The surface our binder covers is a loop on the target, the glycine-rich strand that follows it, and a tryptophan on a neighbouring strand. Glycines have no side chains, so a partner can come right up to the backbone here, while tyrosines, a glutamine and an arginine offer larger features to meet.

The target is a DUF1883 domain-containing protein from Achromobacter sp. AONIH1: MDFLHKREYLHEGDVVVVDCSHRCNIWVTNDTNFSNYKNGRQYRGYGGGYTQLPARIPIPSTGYWNITLDLGGGSANIRHSIQILKA

The binder is a nanobody of 126 residues, and it starts as: QVQLQESGGGLVQAGGSLRLSCAASGSISSKKPMGWYRQAPGKEREFVAGISYGGGTLYADSVKGRFTISRDNAKNTVYLQMNSLKPEDTAVYYCAVFKDRELHGGPIAPSEVLYWGQGTQVTVSS

Modelled complex:
């Protein structure tokens, strides 16, 4: 499955703001759950499918986080933006 | 503790629509995800849809494109708009509040539910 990915060091209370050209799945995951996502295993994270954009996803703790965008199996090009609003 | 009250169930002909509501009372300051499960006679309770506090959604494959989950955080209420209903959708529908703030990338096991509603019957006639 094609996806866009950005790994960031973020702090508790930061907000990931994601916009995209399509309804898309947006996930914010730790490294373990990003590995599960990438390998088609069960994973947990913050996010889901979004039809109302931009999505605003608060960061629950300080550490490295993986931001992924996908179309749920599609391969179309995704015009997007990812902004981090610092706490 | 949180108490969940479903409404909006009933009898509808195939192809019709229903809108379920579930109001949560008590503390929701935890910003937990909410969702819907259903249980047909003789079958296990199954995940239908989930929604995070921030509006991220998940759907079971059997309902994608037909059902829409939404929530109103100010009213502590989750909704399920059910369109293009089929006799196979006949079940008791249960509102749920999940234990964790995280969602899963697929169907969420009933063991992840913290609070269950009492259920509302949906019957779809052919």
């Amino acid at each position: 499955m094609d996806f866009l990915h950005k790994r960031e060091y973020l702090h508790e209370g930061d907000v990931v703001v994601v916009d995209c050209s399509h309804r898309c799945n947006i996930w914010v995951t730790n490294d373990t759950n990003f590995s599960n996502y990438k390998n088609g295993r069960q994973y947990r994270g913050y996010g889901g499918g979004y039809t109302q954009l931009p999505a605003r996803i608060p960061i629950p703790s300080t550490g490295y986080w993986n931001i992924t965008l996908d179309l749920g199996g599609g391969s179309a090009n995704i015009r997007h933006s990812i902004q981090i609003l610092k706490a | 503790q949180v108490q969940l009250q479903e409404s909006g169930g009933g009898l509808v002909q195939a192809g019709g629509s229903l809108r379920l509501s579930c109001a949560a009372s008590g503390s929701i300051s935890s910003k937990k995800p909410m969702g819907w499960y259903r249980q047909a006679p003789g079958k296990e309770r199954e995940f239908v849809a989930g929604i995070s506090y921030g509006g991220g959604t998940l759907y079971a494959d059997s309902v994608k494109g037909r059902f829409t989950i939404s929530r109103d955080n100010a009213k502590n209420t989750v909704y399920l708009q059910m369109n293009s209903l089929k006799p196979e959708d006949t079940a008791v529908y249960y509102c749920a509040v999940f234990k964790d703030r995280e969602l899963h990338g697929g169907p969420i096991a009933p063991s992840e539910v913290l609070y269950w509603g009492q259920g509302t019957q949906v019957t779809v006639s052919s």

We number sequentially along each chain, without an antibody numbering scheme. Every structure and outcome here is computed, and none has been tested by experiment.

At the start, the nanobody's CDR2 loop lies against the target's strand, where its Thr57 hydrogen-bonds to Gly49. Its CDR3 loop covers the target's Trp27 and the stretch from Tyr43 to Tyr46, including Arg44. Each trial edits the best design so far, which we call the parent.

We begin with G56L and G105A together. In CDR2, Gly56 lightly brushes the target's strand from Gly47 to Tyr50, and in CDR3, Gly105 makes a backbone hydrogen bond with the target's Tyr43. Judged against the parent, the pair confers greatly diminished predicted binding. No reliable bound structure emerges. A leucine may not fit so close to the strand, but either edit could be responsible.

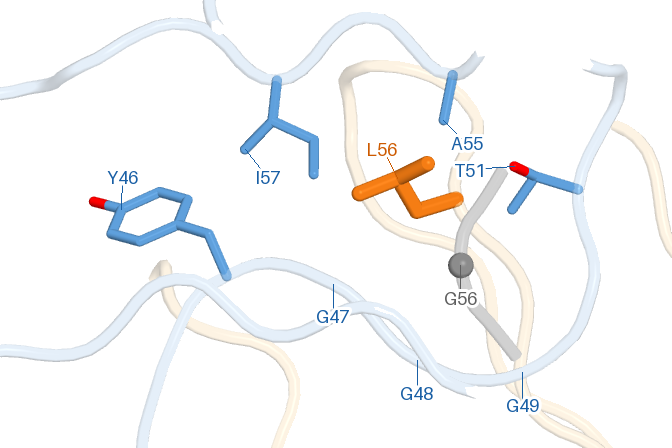
G56L beside target residues Tyr46 to Gly49, with the old side chain gray, the new one orange and the target's residues blue. Dashes in these pictures mark polar contacts in a single prediction; some don't hold up in repeat predictions, and the text doesn't count them.

Next is G55R, at a CDR2 glycine that grazes the target's Gly49 and Tyr50. Our calculations indicate that it disfavors complex formation. The arginine grazes the same residues, and Gln52 as well, without settling against any of them. It may be adding bulk and charge for no return, though such faint contacts explain little.

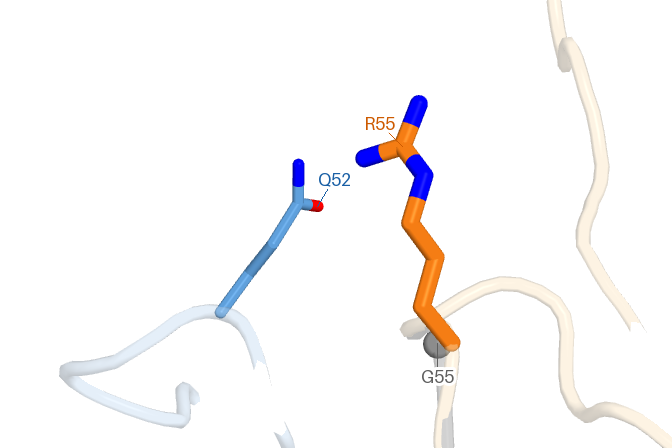
G55R and the target's Gln52.

Now we pair G56H, at the glycine beside the strand, with R101I, at a CDR3 arginine that has no lasting contact with the target. With these edits, predicted affinity falls steeply. The complex again cannot be modelled with confidence. Crowding by the histidine ring is plausible, although replacing Arg101 could also unsettle CDR3.

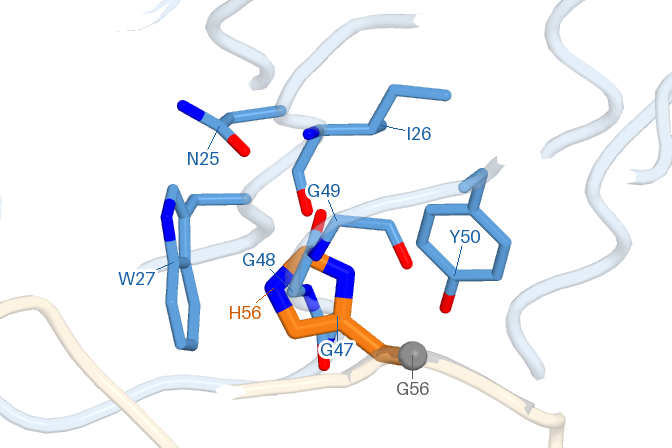
G56H, laid onto the parent's pose, near the target's Trp27 and Gly47 to Tyr50.

The following trial combines T57R and L103R. The binder's Thr57 bonds to the target's Gly49 backbone through its own backbone and its hydroxyl, while Leu103 rests on Trp27 and pairs backbones with Gly45. In terms of predicted binding, this is a large step backward from the parent. We get no trustworthy pose. One edit removes a hydroxyl and the other replaces a hydrophobic contact with a charged side chain, and we cannot divide the blame.

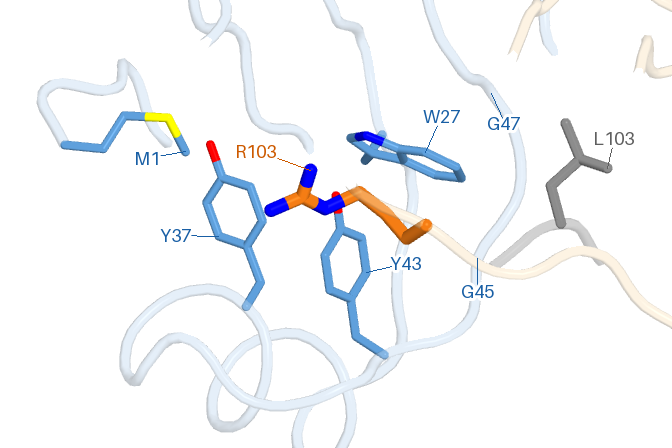
L103R, laid onto the parent's pose, with the target's Trp27, Tyr43, Gly45 and Gly47.

Then come G56T and H104Y. Gly56 skims the strand, and His104, in CDR3, both hydrogen-bonds to the target's Arg44 and leans against it. Against the parent, these edits confer much weaker predicted binding, with no dependable placement of the binder. Leucine, histidine and threonine at position 56 have now all accompanied this result. That suggests a lack of room, but each came with another edit.

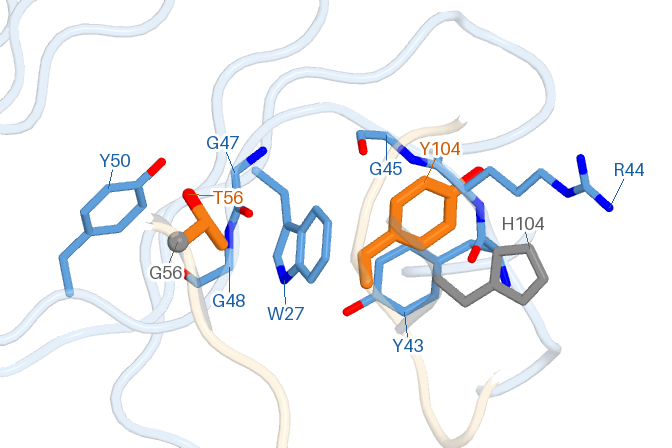
H104Y and G56T, laid onto the parent's pose, with target residues including Trp27, Arg44, Gly48 and Tyr50.

E112T changes a CDR3 glutamate that forms a salt bridge with the target's Arg44. Our calculations indicate that this edit disfavors the complex. The threonine keeps no regular contact with the target. Being shorter and uncharged, it cannot replace the ion pair, which is the likely cost.

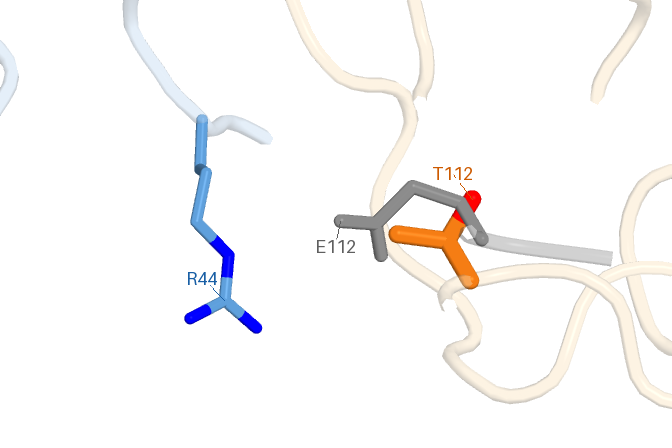
E112T and the target's Arg44.

Back in CDR2, G54R replaces a glycine that only just reaches the target's Tyr50. Through this edit, modelled affinity falls sharply. The arginine lies against the target's Pro58, so a new contact is no guarantee of a gain. Perhaps the loop needs glycine's backbone freedom here, but the contacts do not settle the matter.

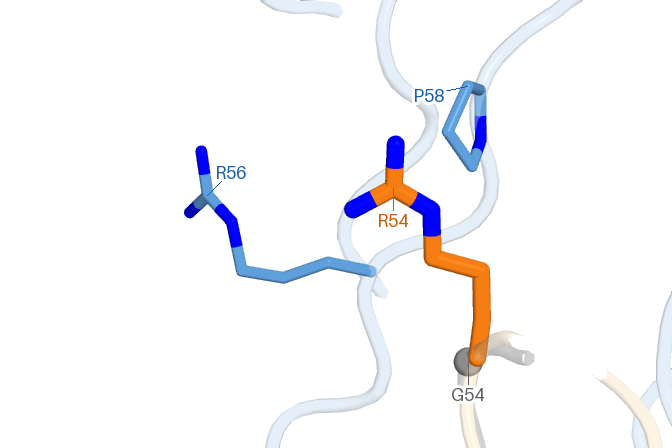
G54R with the target's Arg56 and Pro58.

We turn to L103F with G105S. Leu103 sits on the target's Trp27 and bonds to the Gly45 backbone, and Gly105 bonds to the Tyr43 backbone. In predicted binding, the pair is an improvement over the parent, and it becomes the new parent. Phe103 keeps the leucine's contacts, now with an aromatic ring against the tryptophan. Ser105 keeps the backbone bond, nestles against Tyr43, and adds a bond from its hydroxyl to that residue's backbone. Both changes make chemical sense, and neither can claim the credit alone.

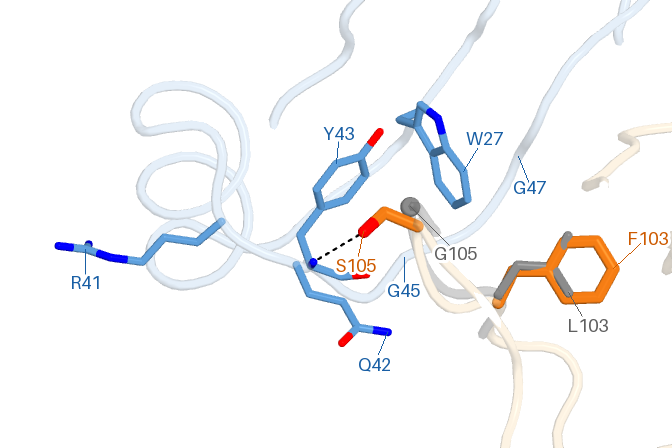
L103F and G105S with target residues including Trp27, Tyr43 and Gly45.

Between those positions we try H104M, replacing the histidine that lies against the target's Arg44 and hydrogen-bonds to it. Judged against the parent, it confers improved predicted binding, so we carry it forward. The methionine gives up the hydrogen bond but spreads across both Gln42 and Arg44. The backbone of the binder's Ser105 gains a bond to Gln42, while its Glu102 loses contact with Gly45 and Arg44, including a salt bridge present in the previous parent. A flexible, nonpolar chain probably fits the carbon-rich stems of Gln42 and Arg44 better than the histidine ring does.

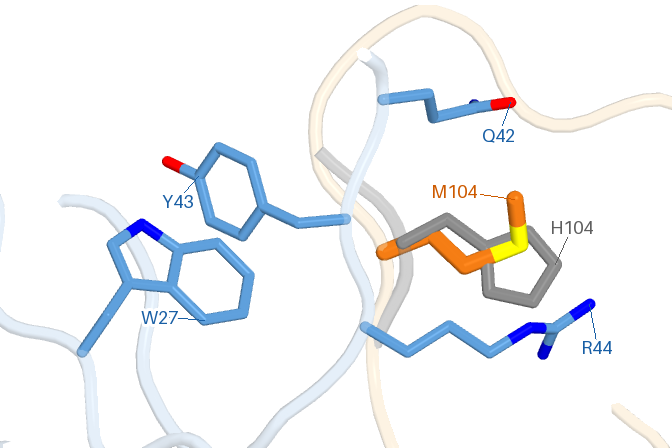
H104M with the target's Trp27, Gln42, Tyr43 and Arg44.

G55R now returns on this parent, where Gly55 still grazes the target's Gly49 and Tyr50. Our calculations indicate that it is roughly neutral toward complex formation, and we keep the glycine. The arginine makes only the same glancing contacts. Its earlier cost apparently depends on the rest of the design, but in neither setting does it help.

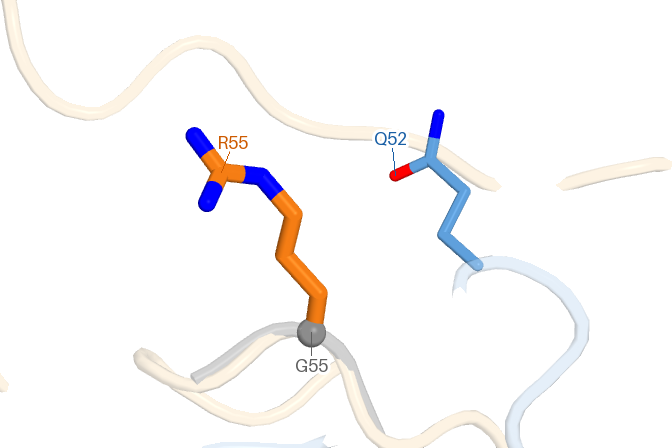
G55R on the updated parent, with the target's Gln52.

With S105M we replace the serine that fits against the target's Tyr43 and hydrogen-bonds to both Tyr43 and Gln42. Predicted affinity falls a long way. The methionine touches Trp27 and Tyr43, but the serine's hydrogen bonds vanish, as does a bond from the backbone of the binder's Pro107 to Gln42. The longer side chain probably pushes this part of CDR3 out of hydrogen-bonding range.

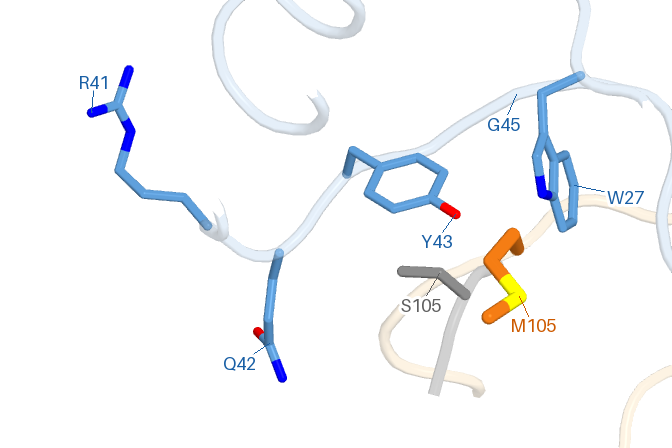
S105M with target residues including Trp27, Gln42 and Tyr43.

Next door, G106S alters a glycine in slight contact with the target's Gln42. For predicted binding, this is a step backward from the parent. The serine has no consistent contact with the target. Elsewhere the binder's Leu58 meets Trp27 and its Glu102 regains Arg44 and Gly45, yet these do not compensate. The glycine may allow a bend that serine makes less comfortable.

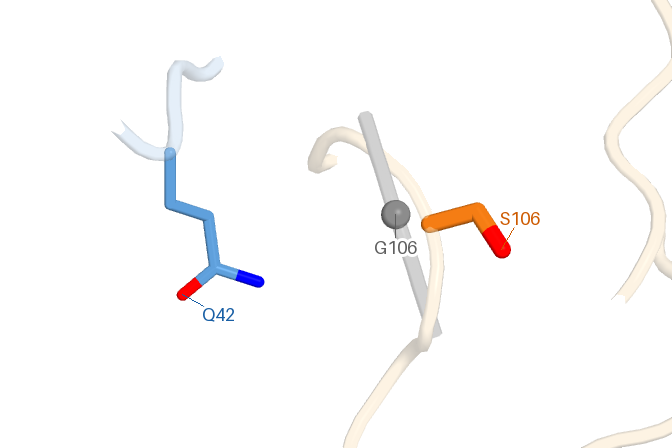
G106S and the target's Gln42.

M104L exchanges the methionine lying across the target's Gln42 and Arg44 for another nonpolar residue. Relative to the parent, it confers essentially no change in predicted binding, and methionine stays. Leucine covers the same residues, and the binder's Glu102 again rests on Arg44 and Gly45. This supports the idea that nonpolar coverage matters here, with no special need for sulfur.

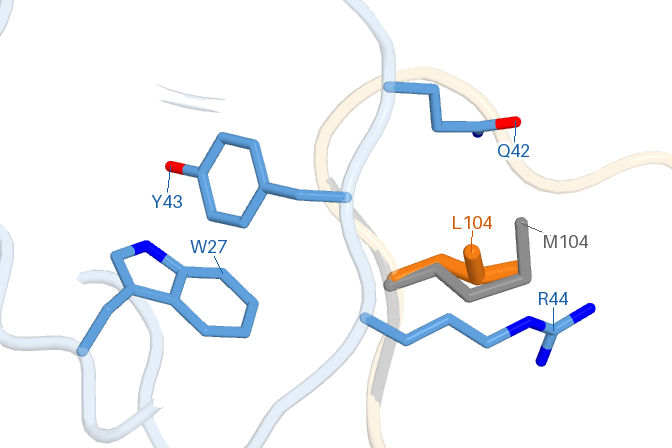
M104L with the target's Trp27, Gln42, Tyr43 and Arg44.

D100L changes the CDR3 aspartate that is salt-bridged to the target's Arg44. Our calculations indicate that it strongly disfavors complex formation. The leucine hardly reaches Arg44, and although the binder's Glu102 picks up Gly45, the backbones of Ser105 and Pro107 both lose their bonds to Gln42. The salt bridge may therefore help position the whole loop, besides attracting the arginine.

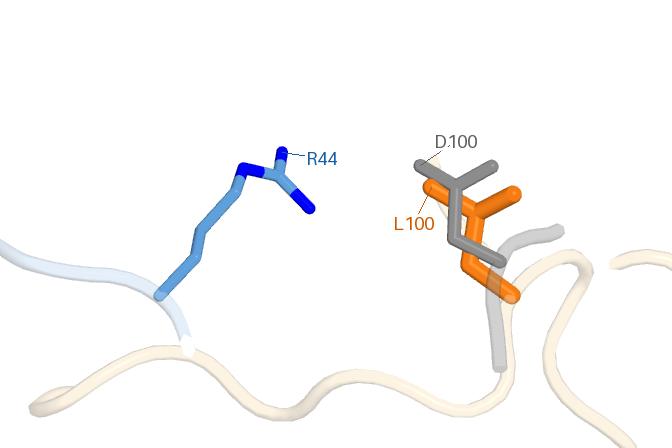
D100L and the target's Arg44.

In CDR2, T57P replaces the threonine whose backbone and hydroxyl bond to the target's Gly49. Through this edit, expected affinity drops steeply. Proline sits against Gly49 and retains a backbone bond, but it has no hydroxyl to offer. New contacts from the binder's Ser52 to the Gly47 backbone and from Glu102 to Arg44 do not make up the difference. The missing hydroxyl is a likely cause, and proline's rigid ring may add strain.

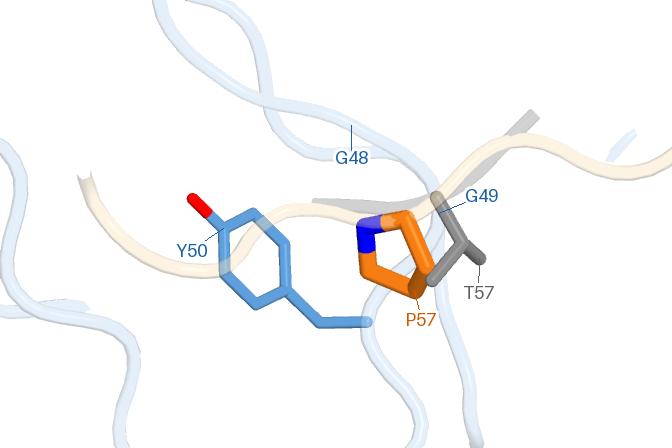
T57P with the target's Gly48, Gly49 and Tyr50.

Its neighbour is edited in L58N, and in the parent Leu58 has no persistent contact with the target. In terms of predicted binding, this is an improvement, and the variant becomes the parent. The asparagine has no persistent contact either, so the contacts leave the gain unexplained. A polar residue may simply suit this position on the binder better.

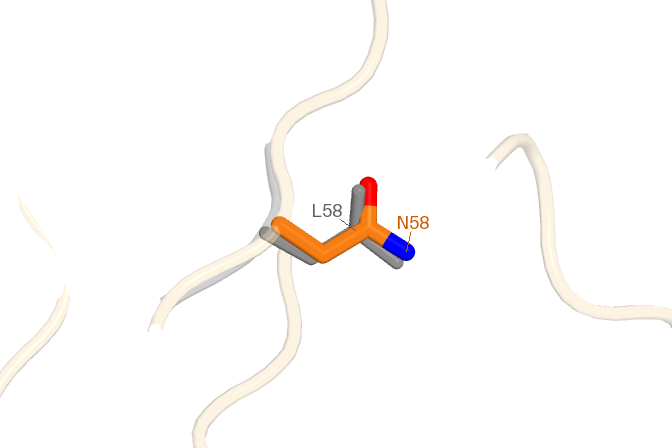
L58N, with no target residue close enough to be drawn.

G106T revisits the CDR3 glycine that brushes the target's Gln42. Judged against the parent, it confers diminished predicted binding. The threonine also does no more than brush Gln42. Together with the serine result, this suggests that the loop benefits from glycine's flexibility here.

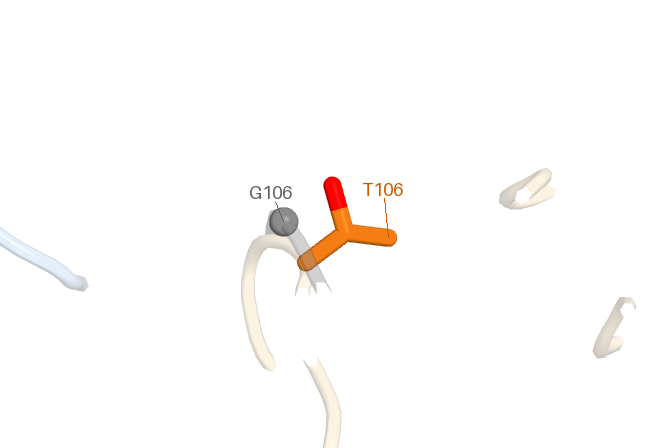
G106T, with no target residue near enough to be drawn.

F103H changes the ring that lies on the target's Trp27, at the residue that pairs backbones with Gly45. Our calculations indicate that it disfavors complex formation. The histidine keeps both contacts and even adds a hydrogen bond to the Gly47 backbone. Its smaller, more polar ring is probably a poorer partner for tryptophan, and costs more to take out of water.

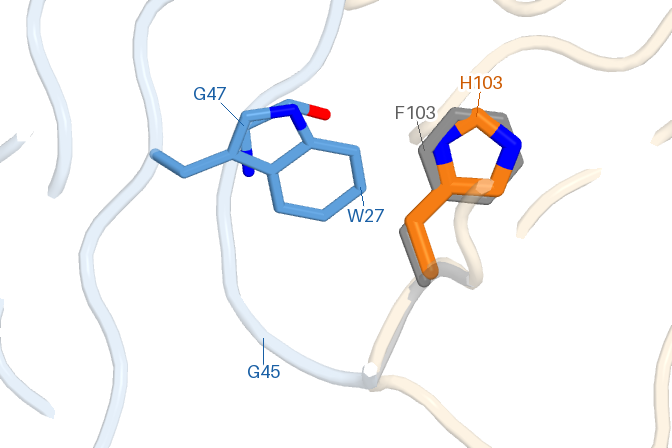
F103H with the target's Trp27, Gly45 and Gly47.

The best design, then, carries L58N, L103F, H104M and G105S. It is predicted to bind far better than the starting nanobody, and its interface is modelled with confidence.

Its sequence is: QVQLQESGGGLVQAGGSLRLSCAASGSISSKKPMGWYRQAPGKEREFVAGISYGGGTNYADSVKGRFTISRDNAKNTVYLQMNSLKPEDTAVYYCAVFKDREFMSGPIAPSEVLYWGQGTQVTVSS

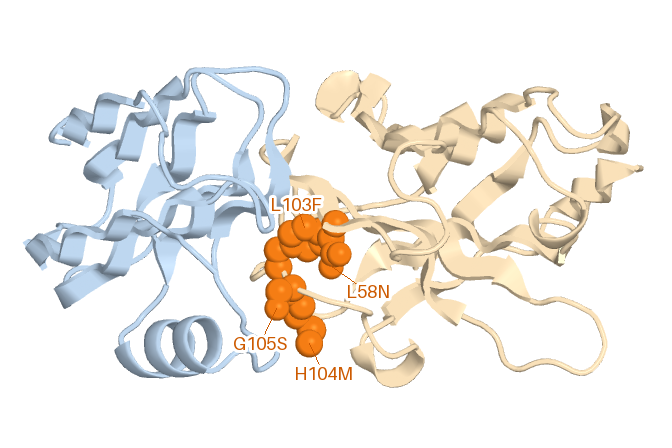
The whole final complex, with the target pale blue, the binder pale orange and the side chains that differ from the start as orange spheres.

So what does this target want from a binder? The predictions favor a CDR3 that follows the target's backbone closely, hydrogen-bonding to Tyr43 and Gly45, with the backbones of binder residues 105 and 107 reaching Gln42. They favor acidic side chains at 100 and 112 to meet Arg44, with the aspartate at 100 the more costly to lose in these trials. Position 103 does best with a hydrophobic ring against Trp27, position 104 with methionine or leucine across Gln42 and Arg44, and position 105 with a small serine whose hydroxyl reaches the Tyr43 backbone. The binder's Glu102 rests on Gly45 and Tyr46, though no trial tests it.

In CDR2, the predictions favor threonine at 57 to bond with the target's Gly49, and asparagine over leucine at 58, for reasons we cannot see in the contacts. They favor keeping glycine at 54 and 106, and probably at 56, while arginine at 55 offers nothing. What they argue against is bulk where the backbones come close, a polar side chain against Trp27, and the loss of either acid at 100 or 112, even when the replacement brings new contacts elsewhere.